# Shaping a minibinder for a bacterial hydroxyproline-2-epimerase

Target, bacterial hydroxyproline-2-epimerase (possibly a single domain): MKDPDKCIGGFPKFSIQGRKFINTMKTVQVIDSHTEGEPTRVVVVGGPELGEGSISEKCDRFVTEFDHFRSAVINEPRGSEILVGALLMEPKSKECLCGVIFFNNVGVLGMCGHGTIGLMITLVHLGRIQPGRHMVETPAGIVEAELHTDHSVTVWNVPSFREIKTSP

Starting binder, 68 residues: MSIEIWLALILQDEEEDKIYFIKFKDPETGKRVTAYIEDINDDDDDEEYKVEARYDEDGDLEINIYEL

Backbone model:
């Protein structure tokens, strides 16, 4: 079953009961995974609205307009220096499972092998993917990952390196 | 390979400029787990909280926060 809500907003439907905690508070819903000593935090609901455009353009807005969101999600005490965050979004390419912006306590990452592994494990837990090859859109290009039947993950290298020093 | 999965909520109270962080292992349907609030991001308040989470029979997550 392919449900768009399951691809992006896969956090369980929930209610909060508590004297000072009400459902009208703004929430960011994340799923943490810890694989081989490396933690990943996937933002599944409540991420910033990055507008329209390519994933690179959305990433630029994330960097310039939403650094406070990155900091709130990743920095101590809620996170740590070794935590990799992942912001899920709809992919532009129909071939891709999802789009993602990876980030850490310093800033955004173009691509992240550890983060991709954590992302795949999260999506398995949510029942969103089956074993096989999957493509993930990042600001640095498409990453291919294979989810094995034992839930181990192989990540292939990113598409071609772009030359940055182009001068007139 | 060792894999652990946690659910977490970041709750933002914009009126009081406070952020709360609730983290717990994903409970199986009907099984209760005890969780904790890690991140009351202000001051010397001695309020402590207990968090319990479970899936109800419809598969919806109930999260109860108790002041200790």
């Amino acid at each position: 079953m392919k449900d768009p809500d399951k691809c992006i907003g896969g956090f369980p439907k929930f209610s909060i009961q508590g004297r000072k905690f009400i459902n009208t508070m703004k929430t960011v819903q994340v799923i943490d995974s810890h694989t081989e000593g490396e933690p990943t935090r996937v933002v599944v609901v409540g991420g910033p609205e990055l507008g329209e455009g390519s994933i690179s353009e959305k990433c630029d807005r994330f960097v310039t307009e939403f650094d406070h969101f990155r900091s709130a999600v990743i920095n101590e005490p809620r996170g740590s220096e070794i935590l990799v965050g992942a912001l899920l979004m709809e992919p532009k390419s129909k071939e891709c499972l999802c789009g993602v912006i990876f980030f850490n306590n310093v800033g955004v990452l173009g691509m992240c092998g550890h983060g991709t592994i954590g992302l795949m494990i999260t999506l398995v837990h949510l029942g969103r993917i089956q074993p096989g090859r999957h493509m993930v859109e990042t600001p640095a290009g498409i990453v291919e990952a294979e989810l094995h039947t034992d839930h181990s993950v192989t990540v292939w290298n990113v598409p071609s390196f772009r030359e940055i020093k182009t001068s007139p | 390979m060792s894999i652990e999965i946690w659910l977490a909520l970041i709750l933002q109270d914009e009126e009081e400029d406070k952020i709360y962080f609730i983290k717990f292992k994903d409970p199986e349907t009907g099984k209760r787990v005890t969780a904790y609030i890690e991140d009351i991001n202000d001051d010397d308040d001695d309020e402590e909280y207990k968090v319990e989470a479970r899936y109800d029979e419809d598969g919806d997550l109930e999260i109860n926060i108790y002041e200790l």

The target site comprised the stretch from Phe11 to Thr35, much of it strand, together with Arg41, the loop residues Pro77 and Arg78, and nearby helical residues such as His68, Ala72 and His125. All structures and outcomes here are model predictions, untested by experiment.

Each candidate carried substitutions in the binder and was compared with the template, the best design up to that point. The first template, the starting binder, could not be placed reliably on the target.

## 1. M1F, A8G, Y20N

These substitutions altered the binder's N-terminus and first two strands, where no contacts could yet be assigned. The candidate was a poorer predicted binder and also lacked a reliable placement. Glycine and asparagine favor strands less than most residues, which may have contributed.

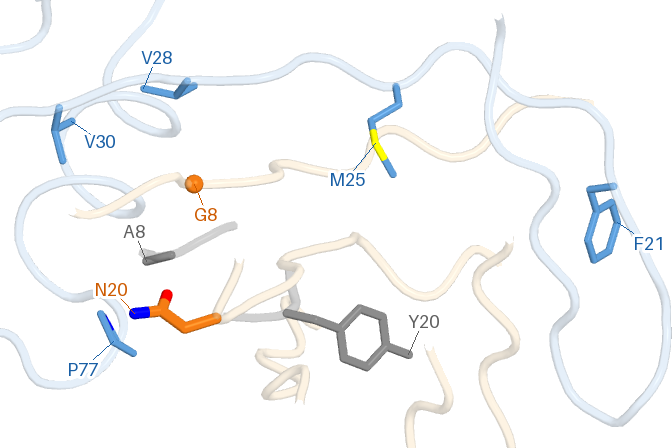
A8G and Y20N near target Phe21, Met25, Val28, Val30 and Pro77, with old side chains gray, new ones orange and target residues blue. In every panel, a dashed line is a polar contact in that particular model; only those that persist from model to model count as bonds in the text.

## 2. K18P

Proline replaced Lys18, a binder loop residue with no known partner. The result was a predicted loss. The complex remained undefined, so no contact explained it.

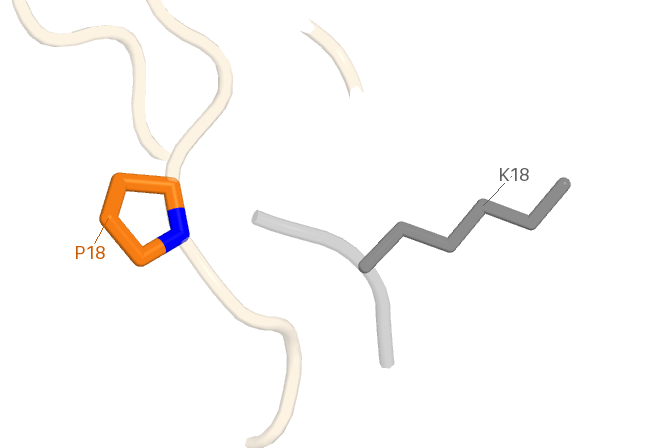
K18P, with the old binder overlaid on the new pose and no target residue near enough to draw.

## 3. I10Q

Binder Ile10, in strand 1 and without assignable contacts, became glutamine. This candidate underperformed in silico and found no settled position. Giving up a hydrophobic, β-branched side chain may have weakened the strand.

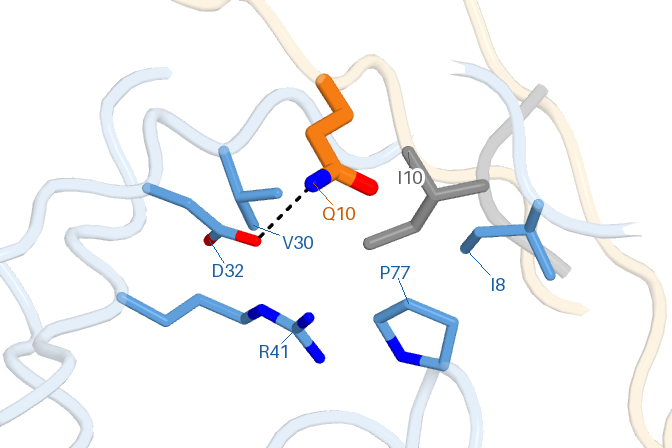
I10Q near target Ile8, Val30, Asp32, Arg41 and Pro77, with the old binder overlaid on the new pose.

## 4. E4I, I5V, E38R

Two substitutions fell in strand 1, and the third reversed a charge in strand 3; none of the old residues had an established partner. The candidate was predicted to bind more weakly. Its placement stayed uncertain, leaving the cause unknown.

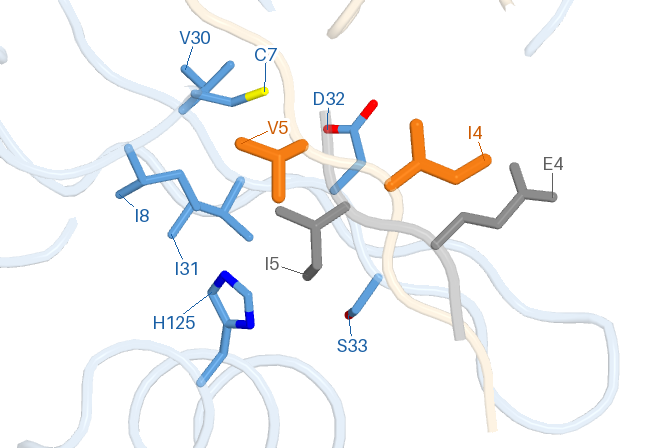
I5V and E4I beside target Cys7, Ile8, Val30 to Ser33 and His125.

## 5. E67D

Binder Glu67, in strand 5 and with no known contacts, was shortened while keeping its charge. Predicted binding was essentially unchanged. No defined interface appeared, and the template was retained.

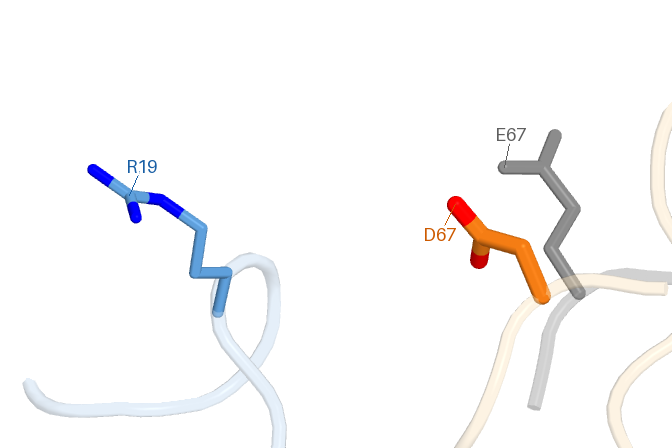
E67D beside target Arg19.

## 6. I5E

An acidic residue replaced Ile5 in the binder's first strand, whose partners were undetermined. A predicted loss followed, again without a dependable complex. The position may prefer a hydrophobic side chain.

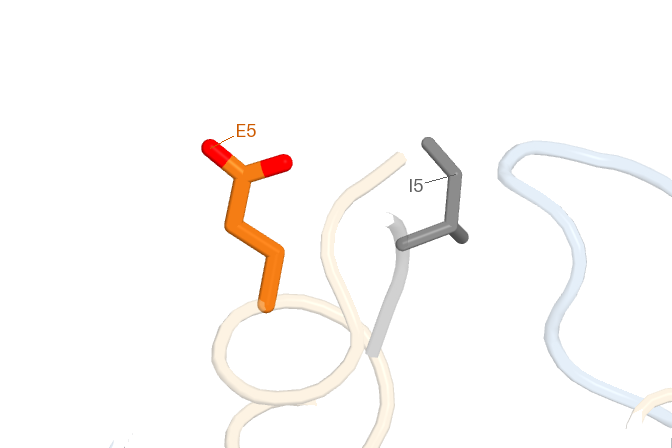
I5E, with the old binder overlaid on the new pose and no target residue within drawing range.

## 7. A8S

Serine added a hydroxyl at binder Ala8, a strand 1 residue with no assigned contacts. The change was neutral in silico and was not kept. How the chains met remained unresolved.

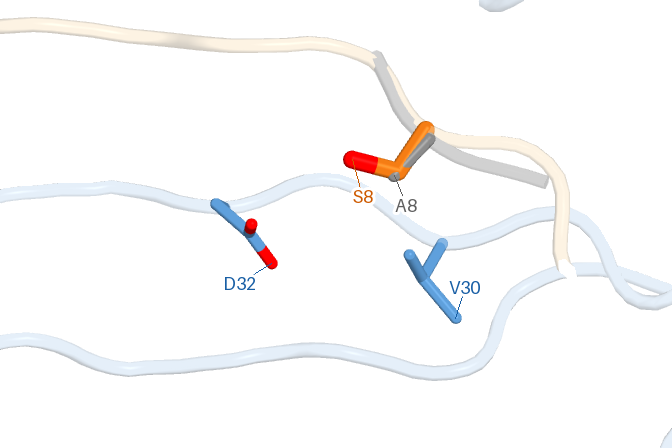
A8S beside target Val30 and Asp32.

## 8. L7F, Y49F, I63V

These hydrophobic substitutions lay in strands 1, 4 and 5, where the old residues had no known partners. Predicted binding stayed about level, so the template stood.

A defined complex nevertheless emerged. Binder Phe7 lay against target Phe14, Ile31 and Leu126, binder Phe49 met target Phe21, and binder Val63 formed a backbone hydrogen bond with target Ser15. Plausible contacts alone did not guarantee a gain.

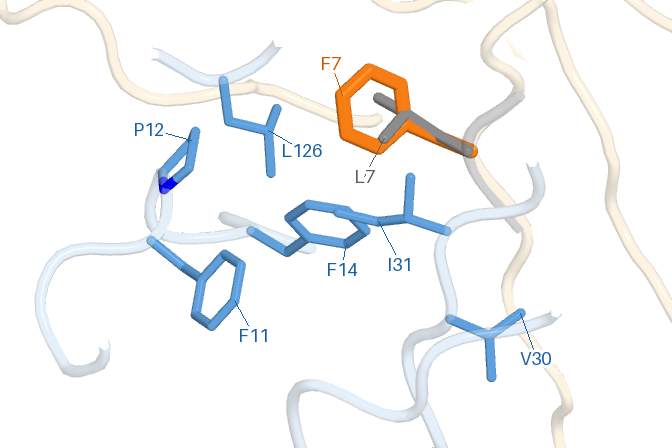
L7F among target Phe11, Pro12, Phe14, Val30, Ile31 and Leu126.

## 9. Q12L

Leucine replaced Gln12, a polar residue of binder strand 1 without assignable contacts. The candidate was a better predicted binder and became the template.

The binder now had a defined position. Its Leu12 made a backbone hydrogen bond with target Lys26 and rested against target Val28. Glutamine has the same backbone groups, so the likely advantage was a nonpolar side chain that could cover the valine and steady the strand pairing.

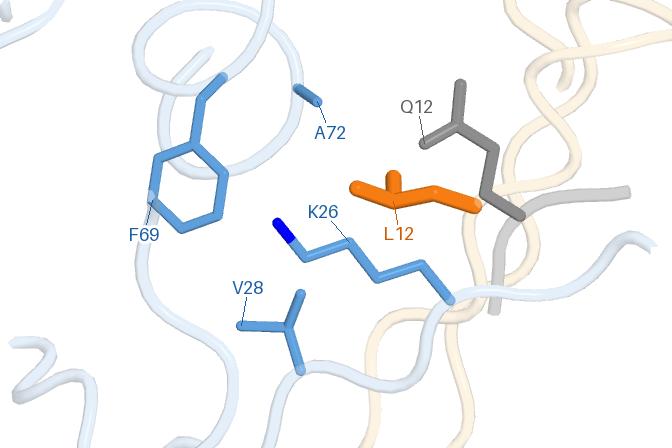
Q12L near target Lys26, Val28, Phe69 and Ala72.

## 10. L7Y, D60E, N64D

In strand 1, binder Leu7 had contacted target Phe11, Pro12 and Ile31. In strand 5, binder Asp60 had touched target Lys13, and binder Asn64 target Gln17. The candidate was predicted to bind far more tightly, and all three substitutions were carried forward.

Tyr7 kept the leucine's partners, leaned on target His125, and hydrogen-bonded to both that histidine and target Lys2. Glu60 stayed against target Lys13, while Asp64 only grazed target Gln17. Elsewhere, binder Tyr36 reached target Pro77, but binder Leu12 left target Val28 and binder Leu61 lost its backbone bond to target Lys13.

A ring with a polar tip suits a hydrophobic patch with a polar rim, making Tyr7 a plausible contributor, although no candidate isolated it.

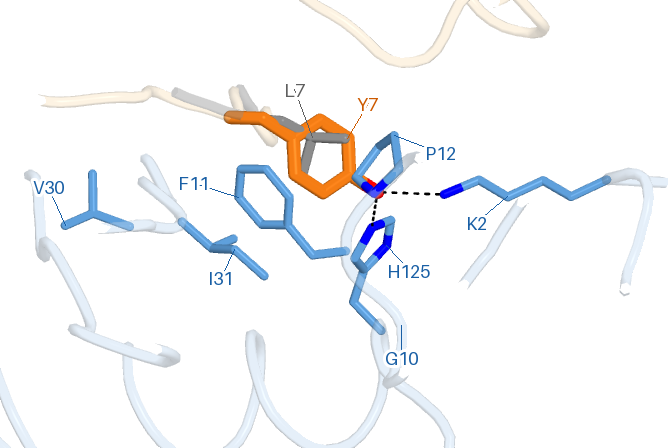
L7Y among target Lys2, Gly10, Phe11, Pro12, Val30, Ile31 and His125.

## 11. K18P

The substitution from candidate 2 was tried on the current template, where binder Lys18 had no persistent target contact. It outperformed the template in silico and was adopted.

Pro18 nestled against target His68 and Ala72. Binder Ala8 gained contact with target Val30, and binder Ile10 and Leu12 with target Val28. Meanwhile, binder Ile19 left target Ala72 and Arg78, and binder Phe24 left target Phe11.

Proline offers a compact nonpolar surface and stiffens a loop. That probably helped only once the binder was seated, which would fit the earlier predicted loss.

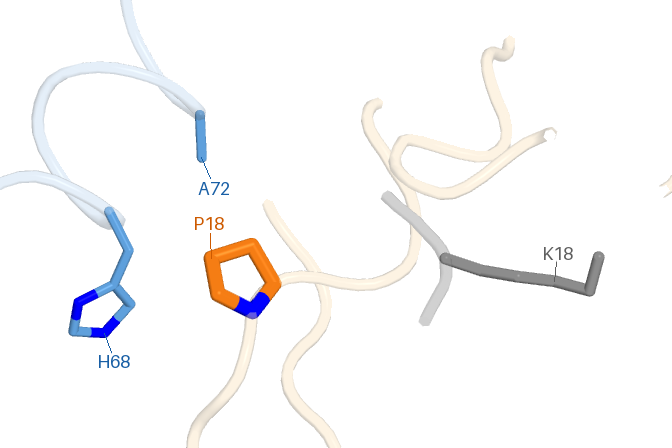
K18P beside target His68 and Ala72, with the old binder overlaid on the new pose.

## 12. Y20F

Binder Tyr20, in strand 2, had rested against target Met25, and the substitution removed only its hydroxyl. The candidate was predicted to bind more weakly.

Phe20 still met target Met25. Binder Glu16 gained a hydrogen bond to target His68 and binder Pro18 reached target Arg78, but binder Ala8, Ile10 and Ile40 lost side-chain contact with target Val30, Val28 and Arg78, respectively. The hydroxyl had shown no bond to the target, so local contacts did not explain the result.

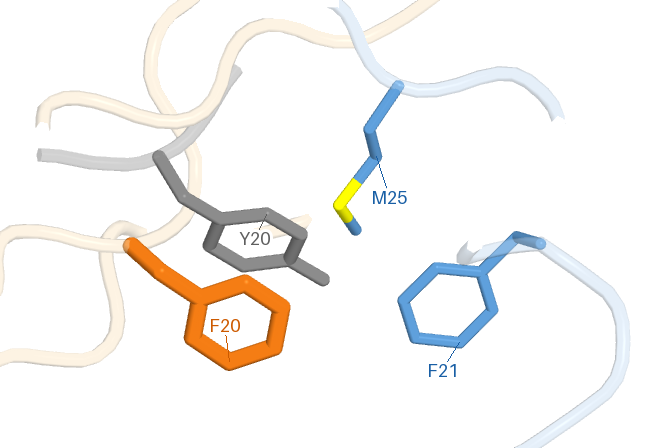
Y20F beside target Phe21 and Met25.

## 13. L11Y, E62L, E67I

Binder Leu11, in strand 1, had touched target Met25. In strand 5, binder Glu62 had lain against target Gln17, and binder Glu67 had formed a salt bridge with target Arg19. The outcome was a large predicted loss.

The binder could no longer be placed reliably. Isoleucine cannot form the salt bridge, leucine suits a polar neighbor poorly, and tyrosine may have crowded position 11, but their effects could not be separated.

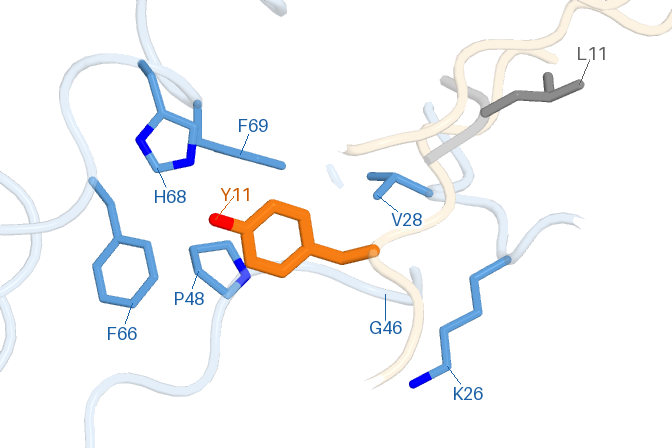
L11Y near target Lys26, Val28, Gly46, Pro48, Phe66, His68 and Phe69, with the variant overlaid on the earlier design's pose.

## 14. A8V, L9V, I63V

Binder Ala8 had paired with and touched target Val30, while binder Leu9 had contacted target Phe11, Phe14 and Gln29. Binder Ile63 had covered target Phe14 and Ile16, bonding through its backbone to target Ser15 and Gln17. The valine-rich candidate underperformed in silico.

Val8 preserved the alanine's contacts, and Val9 exchanged target Gln29 for Thr27. Val63 lost target Ile16, and its backbone bonds shifted to target Lys13 and Ser15. Binder Ile10 also left target Val28. The shorter side chains may have filled the interface less well, although I63V had been part of the neutral candidate 8.

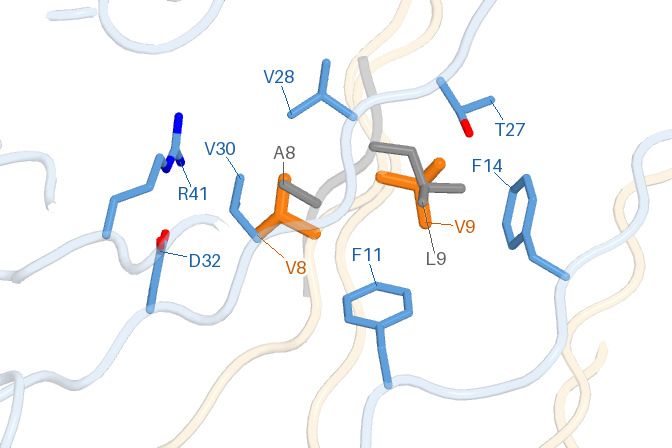
L9V and A8V near target Phe11, Phe14, Thr27, Val28, Val30, Asp32 and Arg41.

## 15. L11S, I19L, I40M

Binder Leu11 and Ile19, in strands 1 and 2, had both touched target Met25. The binder's loop residue Ile40 had contacted target Ala72 and Arg78. This candidate was a much poorer predicted binder.

No trustworthy complex remained. Serine would offer the methionine little hydrophobic cover, and the other substitutions reshaped nonpolar contacts. As in candidate 13, Leu11 had been replaced, but never alone.

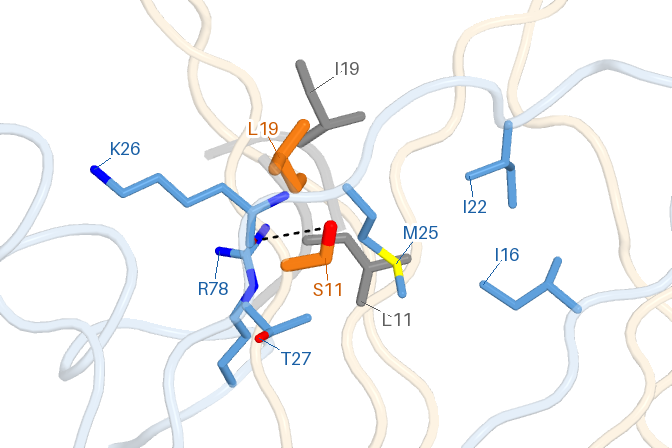
L11S and I19L near target Ile16, Ile22, Met25, Lys26, Thr27 and Arg78.

## 16. E16D, F21N, L61I

The binder's loop residue Glu16 had formed a salt bridge with target Lys26, and its strand 2 residue Phe21 had lain against target Arg41 and Arg78. Binder Leu61 had touched target Pro12 and Phe14, with backbone bonds to target Lys13 and Ser15. Together the substitutions gave a predicted loss.

Asp16 and Ile61 kept their predecessors' contacts, whereas Asn21 left the arginines for target Pro77. Binder Ile10 and Ile40 also lost contact with target Val28 and Arg78, respectively. Aromatic rings pack well against arginine, so removing Phe21 was a likely, though unisolated, cause.

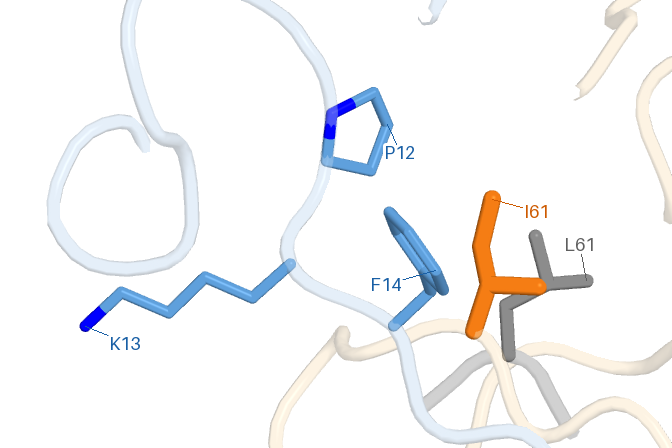
L61I beside target Pro12, Lys13 and Phe14.

## 17. L68V

Valine replaced the binder's C-terminal Leu68, which had no lasting contact with the target. The candidate was predicted to bind more weakly.

Val68 found no steady partner either. Binder Glu16 and Tyr49 gained hydrogen bonds to target His68 and Arg19, respectively, while the strand 1 side-chain contacts with target Val30 (from Ala8) and Val28 (from Ile10) lapsed. Any effect was presumably indirect.

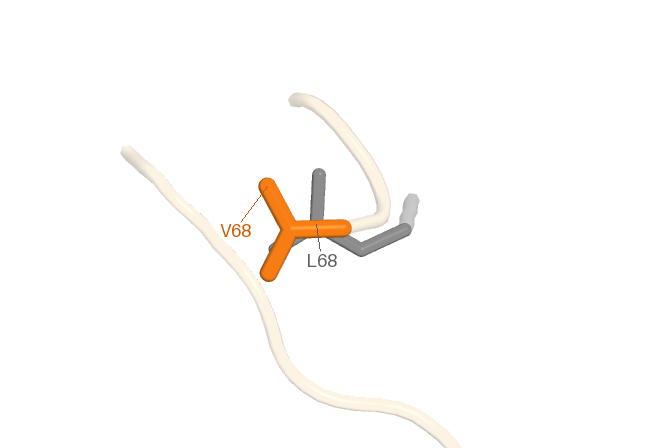
L68V, with the old binder overlaid on the new pose and no target residue close enough to show.

## What the predictions favor

The best design was candidate 11, carrying L7Y, Q12L, K18P, D60E and N64D. It was a far better predicted binder than the start, with a confidently modelled interface.

Final binder: MSIEIWYALILLDEEEDPIYFIKFKDPETGKRVTAYIEDINDDDDDEEYKVEARYDEDGELEIDIYEL

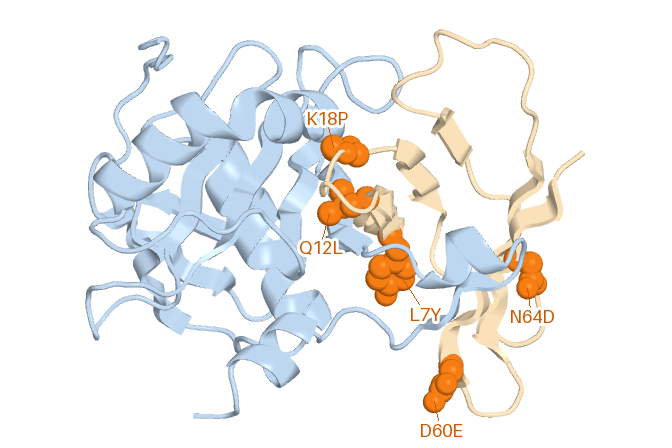
The final complex, with the target pale blue, the binder pale orange and side chains that differ from the start as orange spheres.

The predictions favored a binder that paired strands with the target. Binder residues 4, 6, 8, 10 and 12 made backbone hydrogen bonds with target His34, Asp32, Val30, Val28 and Lys26, respectively. Binder residues 61, 63 and 65 paired with the target stretch from Lys13 to Gln17.

Hydrophobic side chains lined these pairings. Binder Ile10 and Leu12 covered target Val28, binder Leu9, Leu61 and Ile63 surrounded target Phe14, and binder Leu11, Ile19 and Tyr20 gathered around target Met25. Near target His125, the favored design had a nonpolar residue at position 5 and a hydrogen-bonding aromatic at 7. It also set a compact proline at 18 against target His68 and Ala72, and an aromatic ring at 21 against target Arg41 and Arg78. Only Leu12 and Pro18 produced predicted gains as lone substitutions.

Complementary charges completed the modelled interface, pairing binder Glu16, Glu38 and Glu67 with target Lys26, Arg78 and Arg19, and binder Lys23 with target Asp32, though that lysine also lay near the like charge of target Arg41.

The predictions argued against polar residues at binder positions 5 and 10, removing the Tyr20 hydroxyl, and shortening Leu68. Less directly, since the evidence came from combined substitutions, they discouraged replacing Leu11 or Phe21, trimming the hydrophobic side chains around target Phe14, and removing the acid facing target Arg19.